# Mutations in a minibinder for a GntR family regulator

The target is a GntR family transcriptional regulator from Eubacteriales.

Target sequence: MKKELKNEVGIPKYQQIAADIAYKIVDGTYTEGMKVYARSSIGSRYGVSSETARRAMCVLSDWDVVEVAKNSGVVIKSEDNAKNFLQQHTHMQSIQGLKRNILENVEKQQKATKELYGYLDEVIKKIDNYRSINPFIPYELVITDKTPYLNKTVGSINFWQETFATVIAIRRNGTLIMSPGPEAVFRLNDIVYYTGDEDCPDRVRGFMYPNK

Starting binder: SEREELIVLIAYGAIAGIRYLKQMIKDGISDDLRRRAEKQIRYLRRLLRSLLEQLNASEEFIERVLASV

This is the structural model for those sequences.
Amino acid sequence: MKKELKNEVGIPKYQQIAADIAYKIVDGTYTEGMKVYARSSIGSRYGVSSETARRAMCVLSDWDVVEVAKNSGVVIKSEDNAKNFLQQHTHMQSIQGLKRNILENVEKQQKATKELYGYLDEVIKKIDNYRSINPFIPYELVITDKTPYLNKTVGSINFWQETFATVIAIRRNGTLIMSPGPEAVFRLNDIVYYTGDEDCPDRVRGFMYPNK
Amino acid sequence: SEREELIVLIAYGAIAGIRYLKQMIKDGISDDLRRRAEKQIRYLRRLLRSLLEQLNASEEFIERVLASV
């Protein structure tokens, strides 16, 4: 857990290890005068190279938080200095925490959006039945590798200018992309839902598949 | 119901379509494309009204939606 969490963007791993050890001194897990770990065992405990572990210990030693002795390993020197170390590095912990909270909220919003579109996607599976009772039912086009416009944006290929079709939605990999803009990209196996006049399907098929 | 959910999907697509076409006109296009875009906008507005009526939306709500696009 600590190993994976402490290797987040923008904070060197050895600084994360130094902060973790300082927190353990402040919370009483390690007490002054206590011997913790031979130097080499810190690397295995945190899942890092012996060089990374050495840098972490050097940082803490420079702040007089620990003492690194050749024969005694690492000895806790000062809780007060651990507090001072953490106070000076609080900005890094706050920034890392804020970044993490932002990413978690983005993921939650993305999940909720996918779930909503999943429910609407089930409605579209009844499209044949819907077409029989509503003259405004959107048309469909399946995107295959026969189109020269694979992986190009709707805007860049002048899709509307060539077809006069309005794209309503794109079904991709079992999900529905609602109201795609001109930056949307047509990908292999997409089902494109669009609307327009009665001649629109012929224009769309002719434009997207000129060589048949 | 499934019908109502599909109607909402098409309505959202129509709204997005109108906004896209209005932006194209604003950004500048040929007179021929502008006339076609305006014709398509009128079609999409009629479609949007019809869809909202099928959802039993009030005339007041329908007018607010149409004014927003």

All structures and binding effects described here are computed predictions, not measurements.

## R3E/L6F

What does R3E/L6F do to the starting design?

Computed binding hardly moves, so the start remains the incumbent, the best design so far. In the binder's first helix, E3 loses R3's faint contact with target I133 and N134 (all residues numbered above 69 are the target's). The binder shifts, and F6 rests on P138, whereas L6 lay against Y130.

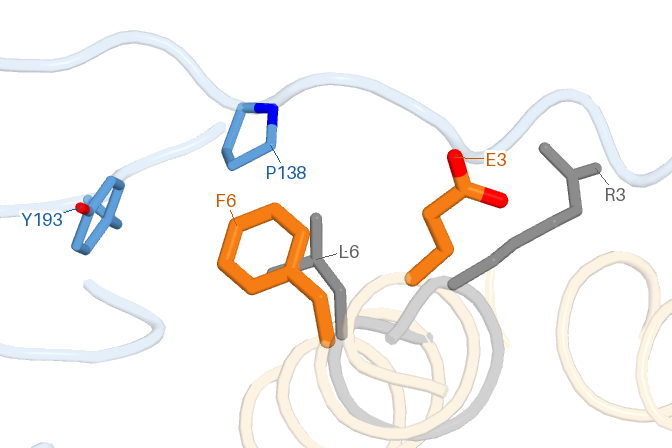
R3E/L6F near target P138 and Y193, with the old binder overlaid on the new pose, old side chains gray, new ones orange and target residues blue. These views use one predicted model apiece and draw its polar contacts as dashes; the text follows the consensus of the predictions, so the two can differ.

## L6I/L33I

How do two isoleucines, L6I/L33I, compare with the leucines?

They score below the incumbent. L6 met Y130, and L33 in the second helix met W160, Q161 and F164, but the variant cannot be placed reliably. Branching nearer the backbone may spoil the fit at either site.

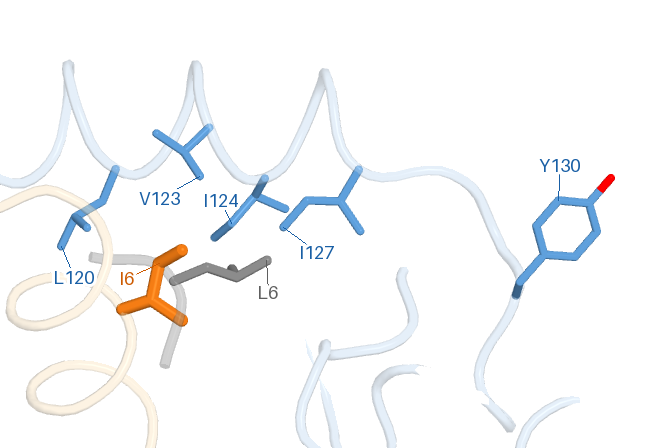
L6I near target V123, I124, I127 and Y130.

## L9F/L44R

Which way does L9F/L44R move computed binding?

It goes down, and the binder's position becomes uncertain. L9 lay against I124, L176 and M178, and L44 against T166. The larger ring or the new charge could be responsible.

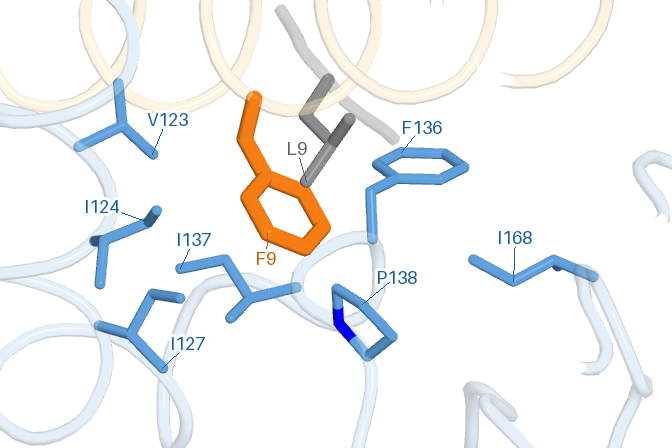
L9F near target I124, I127, F136 and I168.

## L9S/Y43F

Where does L9S/Y43F rank?

It scores above the incumbent and replaces it. Small S9 keeps only L176 of leucine's partners, while F43 trades a hydrogen bond to T195 for packing against P135 and T195. The binder resettles: L6 reaches L176, Q40 hydrogen-bonds to the T195 backbone, and A16 leaves S179. This new seating may explain the gain, which neither mutation can claim alone.

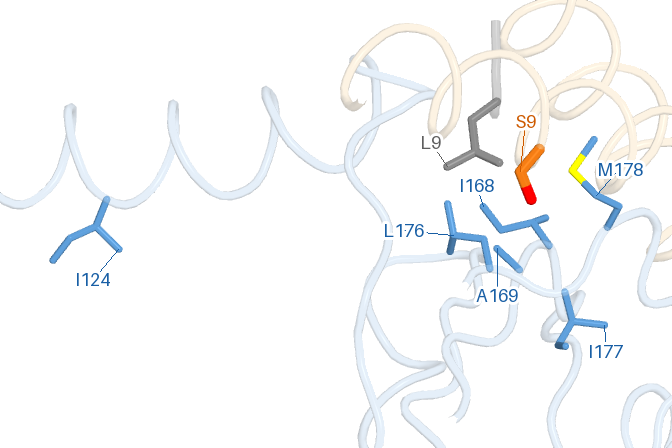
L9S near target I124, L176 and M178.

## I10M/L33M

What follows from adding two methionines, I10M/L33M?

Computed binding goes up sharply, and both are carried forward. M10 keeps I168 and adds P138; M33 keeps W160 and F164 and adds Q161. As the pose adjusts, Y20 gains a hydrogen bond to Q161 and Y12 leaves M178. Long, flexible side chains plausibly mold to these largely nonpolar patches, though their separate contributions are unknown.

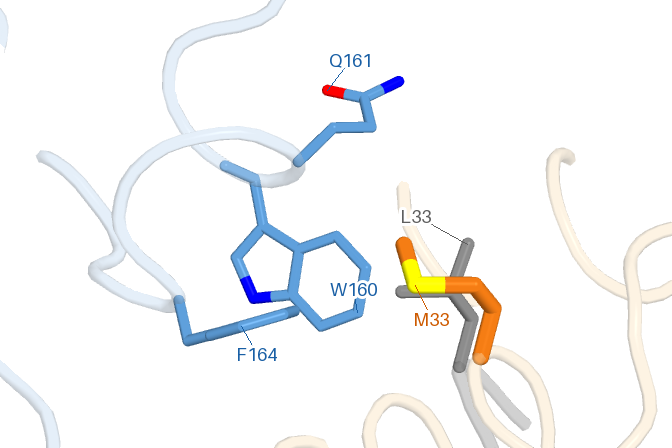
L33M beside target W160, Q161 and F164.

## G13I/L44T

How does G13I/L44T fare?

It is far inferior by the score, with no dependable pose. G13 grazed V167, I168 and P180, where there may be no room for isoleucine. Threonine could also weaken the second helix or the packing that L44 made with T166.

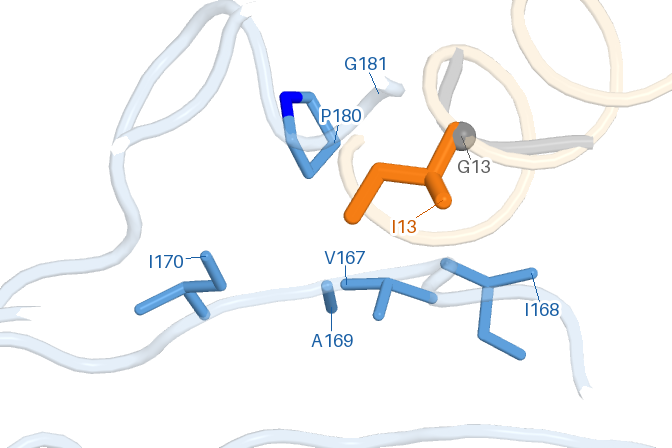
G13I, overlaid on the earlier pose, near target V167, I168 and P180.

## Y20E/L21N

What is the effect of Y20E/L21N?

Computed binding goes down steeply, and no convincing complex emerges. Y20 bonded to Q161 and leaned on P182, while L21 touched W160. Smaller polar side chains probably cover those two target rings poorly.

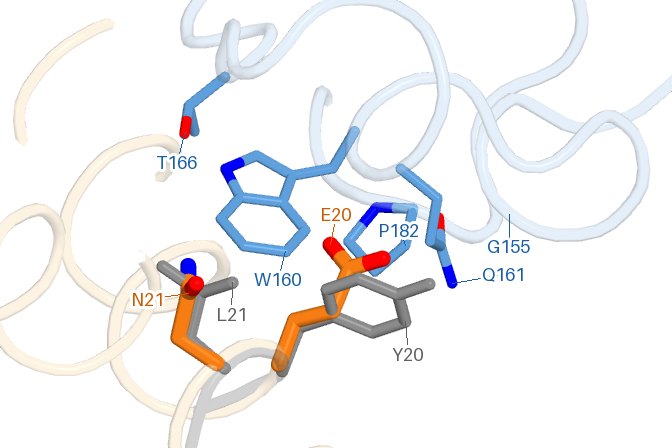
Y20E/L21N, overlaid on the earlier pose, near target W160, Q161 and P182.

## E5M/A14T

Does E5M/A14T alter the ranking?

The design scores about level with the incumbent, which stays. Position 5 only brushes L176 before and after, as position 14 does I168, so both appear to contribute little.

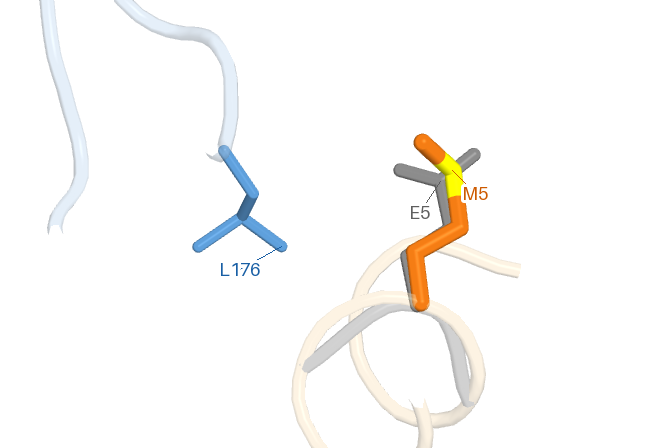
E5M beside target L176.

## A14T/Q40H

What happens with A14T/Q40H?

The design is superior by the score and becomes the incumbent. H40 preserves glutamine's hydrogen bond to T166 and also sets its ring against W160, while T14 still only skims I168. Since A14T made little difference alongside E5M, histidine is the likelier source of the gain.

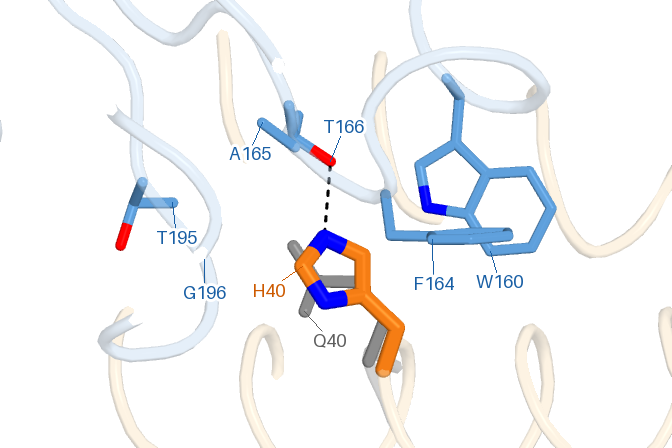
Q40H among target W160, F164, T166 and T195.

## L21Y/F43I

How does L21Y/F43I compare?

It scores far below the incumbent. In a shifted pose, Y21 both touches and hydrogen-bonds to W160 and T166, but I43 loses phenylalanine's hold on F136 and T195. M24 also leaves Q161, and S50 leaves F136. The lost packing may outweigh the new bonds, or the bulkier Y21 may displace the binder.

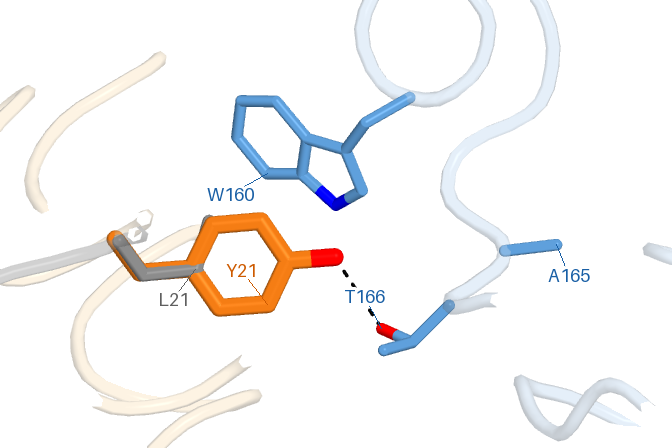
L21Y near target W160, A165 and T166, with the old binder overlaid on the new pose.

## A16D/H40N

Does computed binding rise, fall or hold with A16D/H40N?

It goes down. The shorter N40 loses histidine's bond to T166 and most of its contact with W160, a likely cause. D16, like alanine, is only loosely near G181 and P182, though its charge could carry a cost.

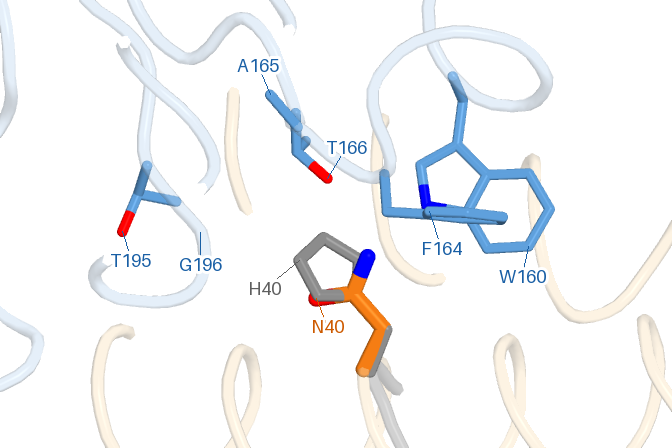
H40N near target W160, F164 and T166.

## S9V/M33L

What comes of S9V/M33L?

Computed binding is essentially unchanged, and the incumbent stays. V9 adds A169 and M178 to the L176 contact, and Y12 regains M178. L33, however, retains only F164, giving up W160 and Q161. A gain at one site may offset a loss at the other.

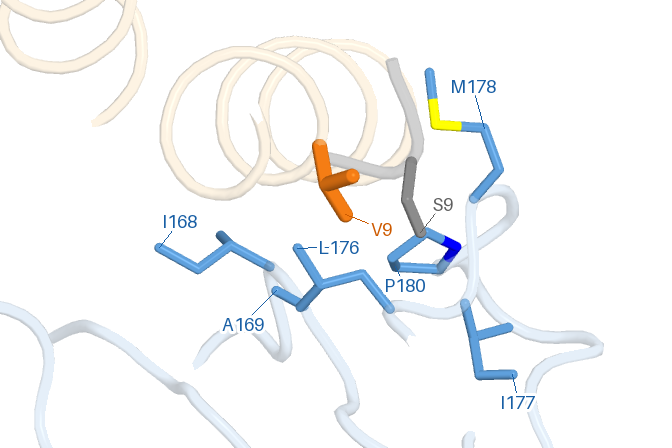
S9V near target A169, L176 and M178.

## E5A/G17L

Where does E5A/G17L land?

It scores well below the incumbent, a large drop, and has no trustworthy placement. E5 was peripheral and earlier gave way to methionine with little effect. Suspicion therefore falls on position 17, where glycine lightly touched T166 and P182 and leucine may wedge the surfaces apart.

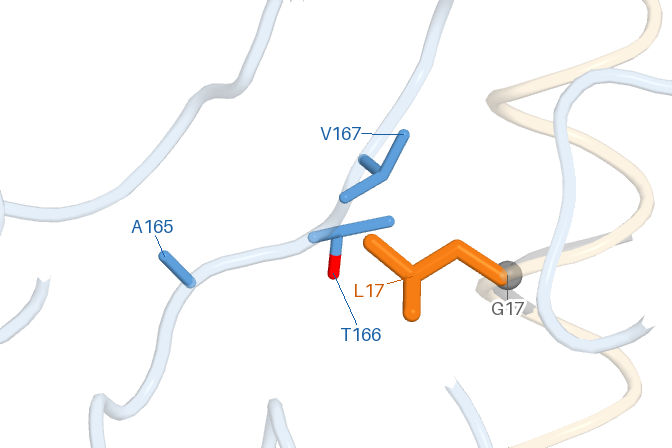
G17L, overlaid on the earlier pose, near target A165, T166 and V167.

## Y20F/M33S

How does the design respond to Y20F/M33S?

Computed binding goes down heavily, leaving the pose unresolved. Phenylalanine lacks the hydroxyl that Y20 offered Q161, and serine seems too short to span W160, Q161 and F164. Either loss could matter.

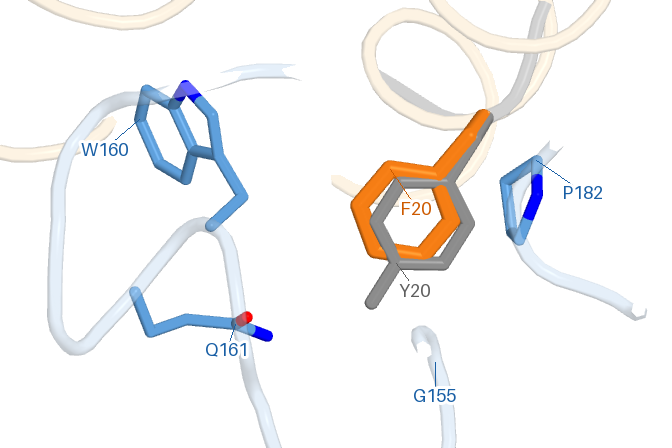
Y20F, overlaid on the earlier pose, near target Q161 and P182.

## M33R/H40Y

What does M33R/H40Y yield?

The result is greatly inferior by the score, and its binding mode is uncertain. Both replaced residues contacted W160. Arginine brings charge to a mostly aromatic patch, while tyrosine may be too long to reproduce histidine's bond to T166.

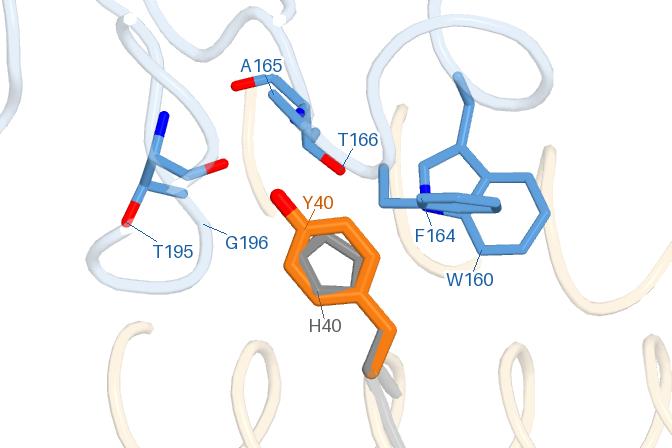
H40Y, overlaid on the earlier pose, near target W160, F164 and T166.

## L6E/Y20T

How does L6E/Y20T stand against the incumbent?

It scores far below. The binder moves: E6 keeps L176, drops Y193 and forms a salt bridge with R171, while M10 picks up Y193. T20 loses the Q161 bond and scarcely reaches P182. The salt bridge apparently cannot make up for these losses.

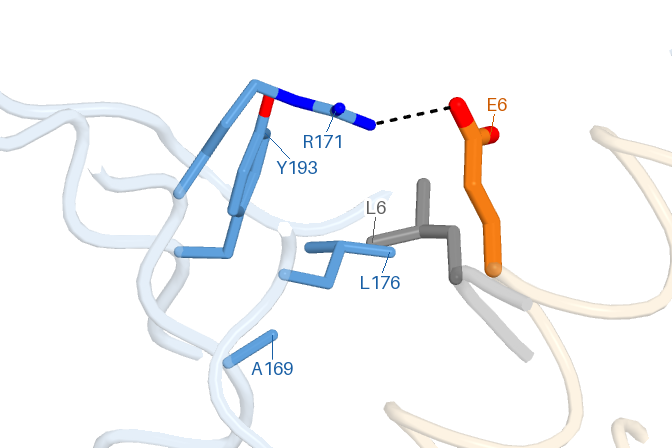
L6E near target R171, L176 and Y193.

## M33Q/L47F

What is the outcome of M33Q/L47F?

The design is inferior by the score. F47 extends from F136 to I168 and T195, and F43 gains G196, yet Q33 keeps just a trace of contact with Q161. Uncovering W160 and F164 probably costs more than the added packing returns.

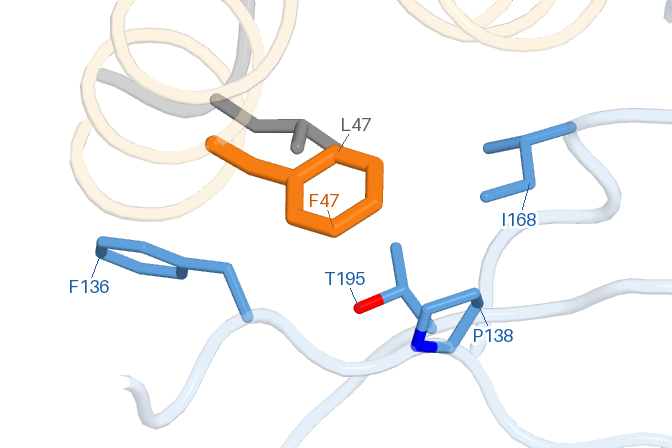
L47F near target F136, I168 and T195.

## L6F/A16N

How does L6F/A16N score?

It roughly ties with the incumbent and is not kept. F6 meets the same L176 and Y193 as leucine. N16 adds a hydrogen bond to the P180 backbone, perhaps merely replacing bonds to water.

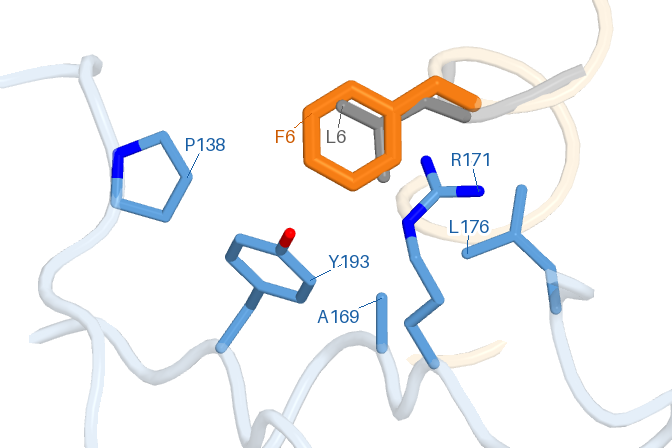
L6F near target L176 and Y193.

## L9S/I10M/A14T/L33M/Q40H/Y43F

The best design overall carries these six mutations. It scores far above the start, and its interface is predicted with confidence.

Final binder: SEREELIVSMAYGTIAGIRYLKQMIKDGISDDMRRRAEKHIRFLRRLLRSLLEQLNASEEFIERVLASV

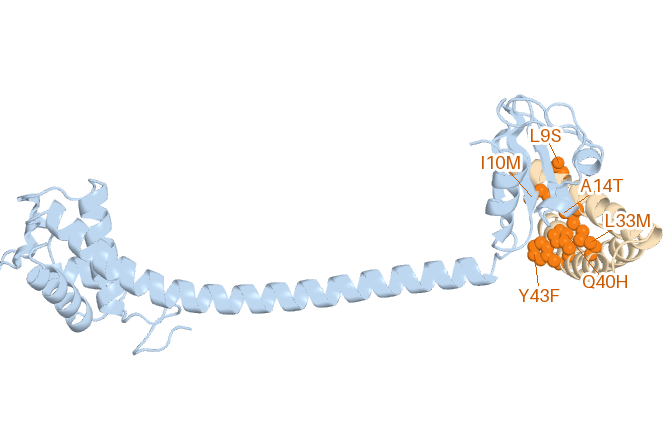
The final complex, with the target pale blue, the binder pale orange and side chains that differ from the start as orange spheres.

## What this target wants from a binder

The predictions favor close coverage of target W160 and its neighbors Q161 and F164, supplied by binder L21, M24, M33, R36, A37 and H40. Flexible, nonpolar methionine suits position 33, although leucine holds level when paired with S9V. Two rings combine packing with a hydrogen bond: H40 rests on W160 and bonds to T166, while Y20 rests on P182 and bonds to Q161.

Elsewhere, the favored contacts are mostly nonpolar. Binder F43 and L47, joined by R46 and S50, cover target F136; L44 meets T166; and M10 spans P138 and I168. Near target L176 there is more freedom, with leucine or phenylalanine tolerated at position 6 and serine or valine at 9.

Because the mutations come in pairs, what to avoid is an inference. The predictions disfavor designs that put bulk at G13 or G17, replace Y20, make position 33 or 44 polar, remove the ring at 43, or exchange H40 for asparagine or tyrosine. An added hydrogen bond or salt bridge does not rescue computed binding in the designs that give up this core packing.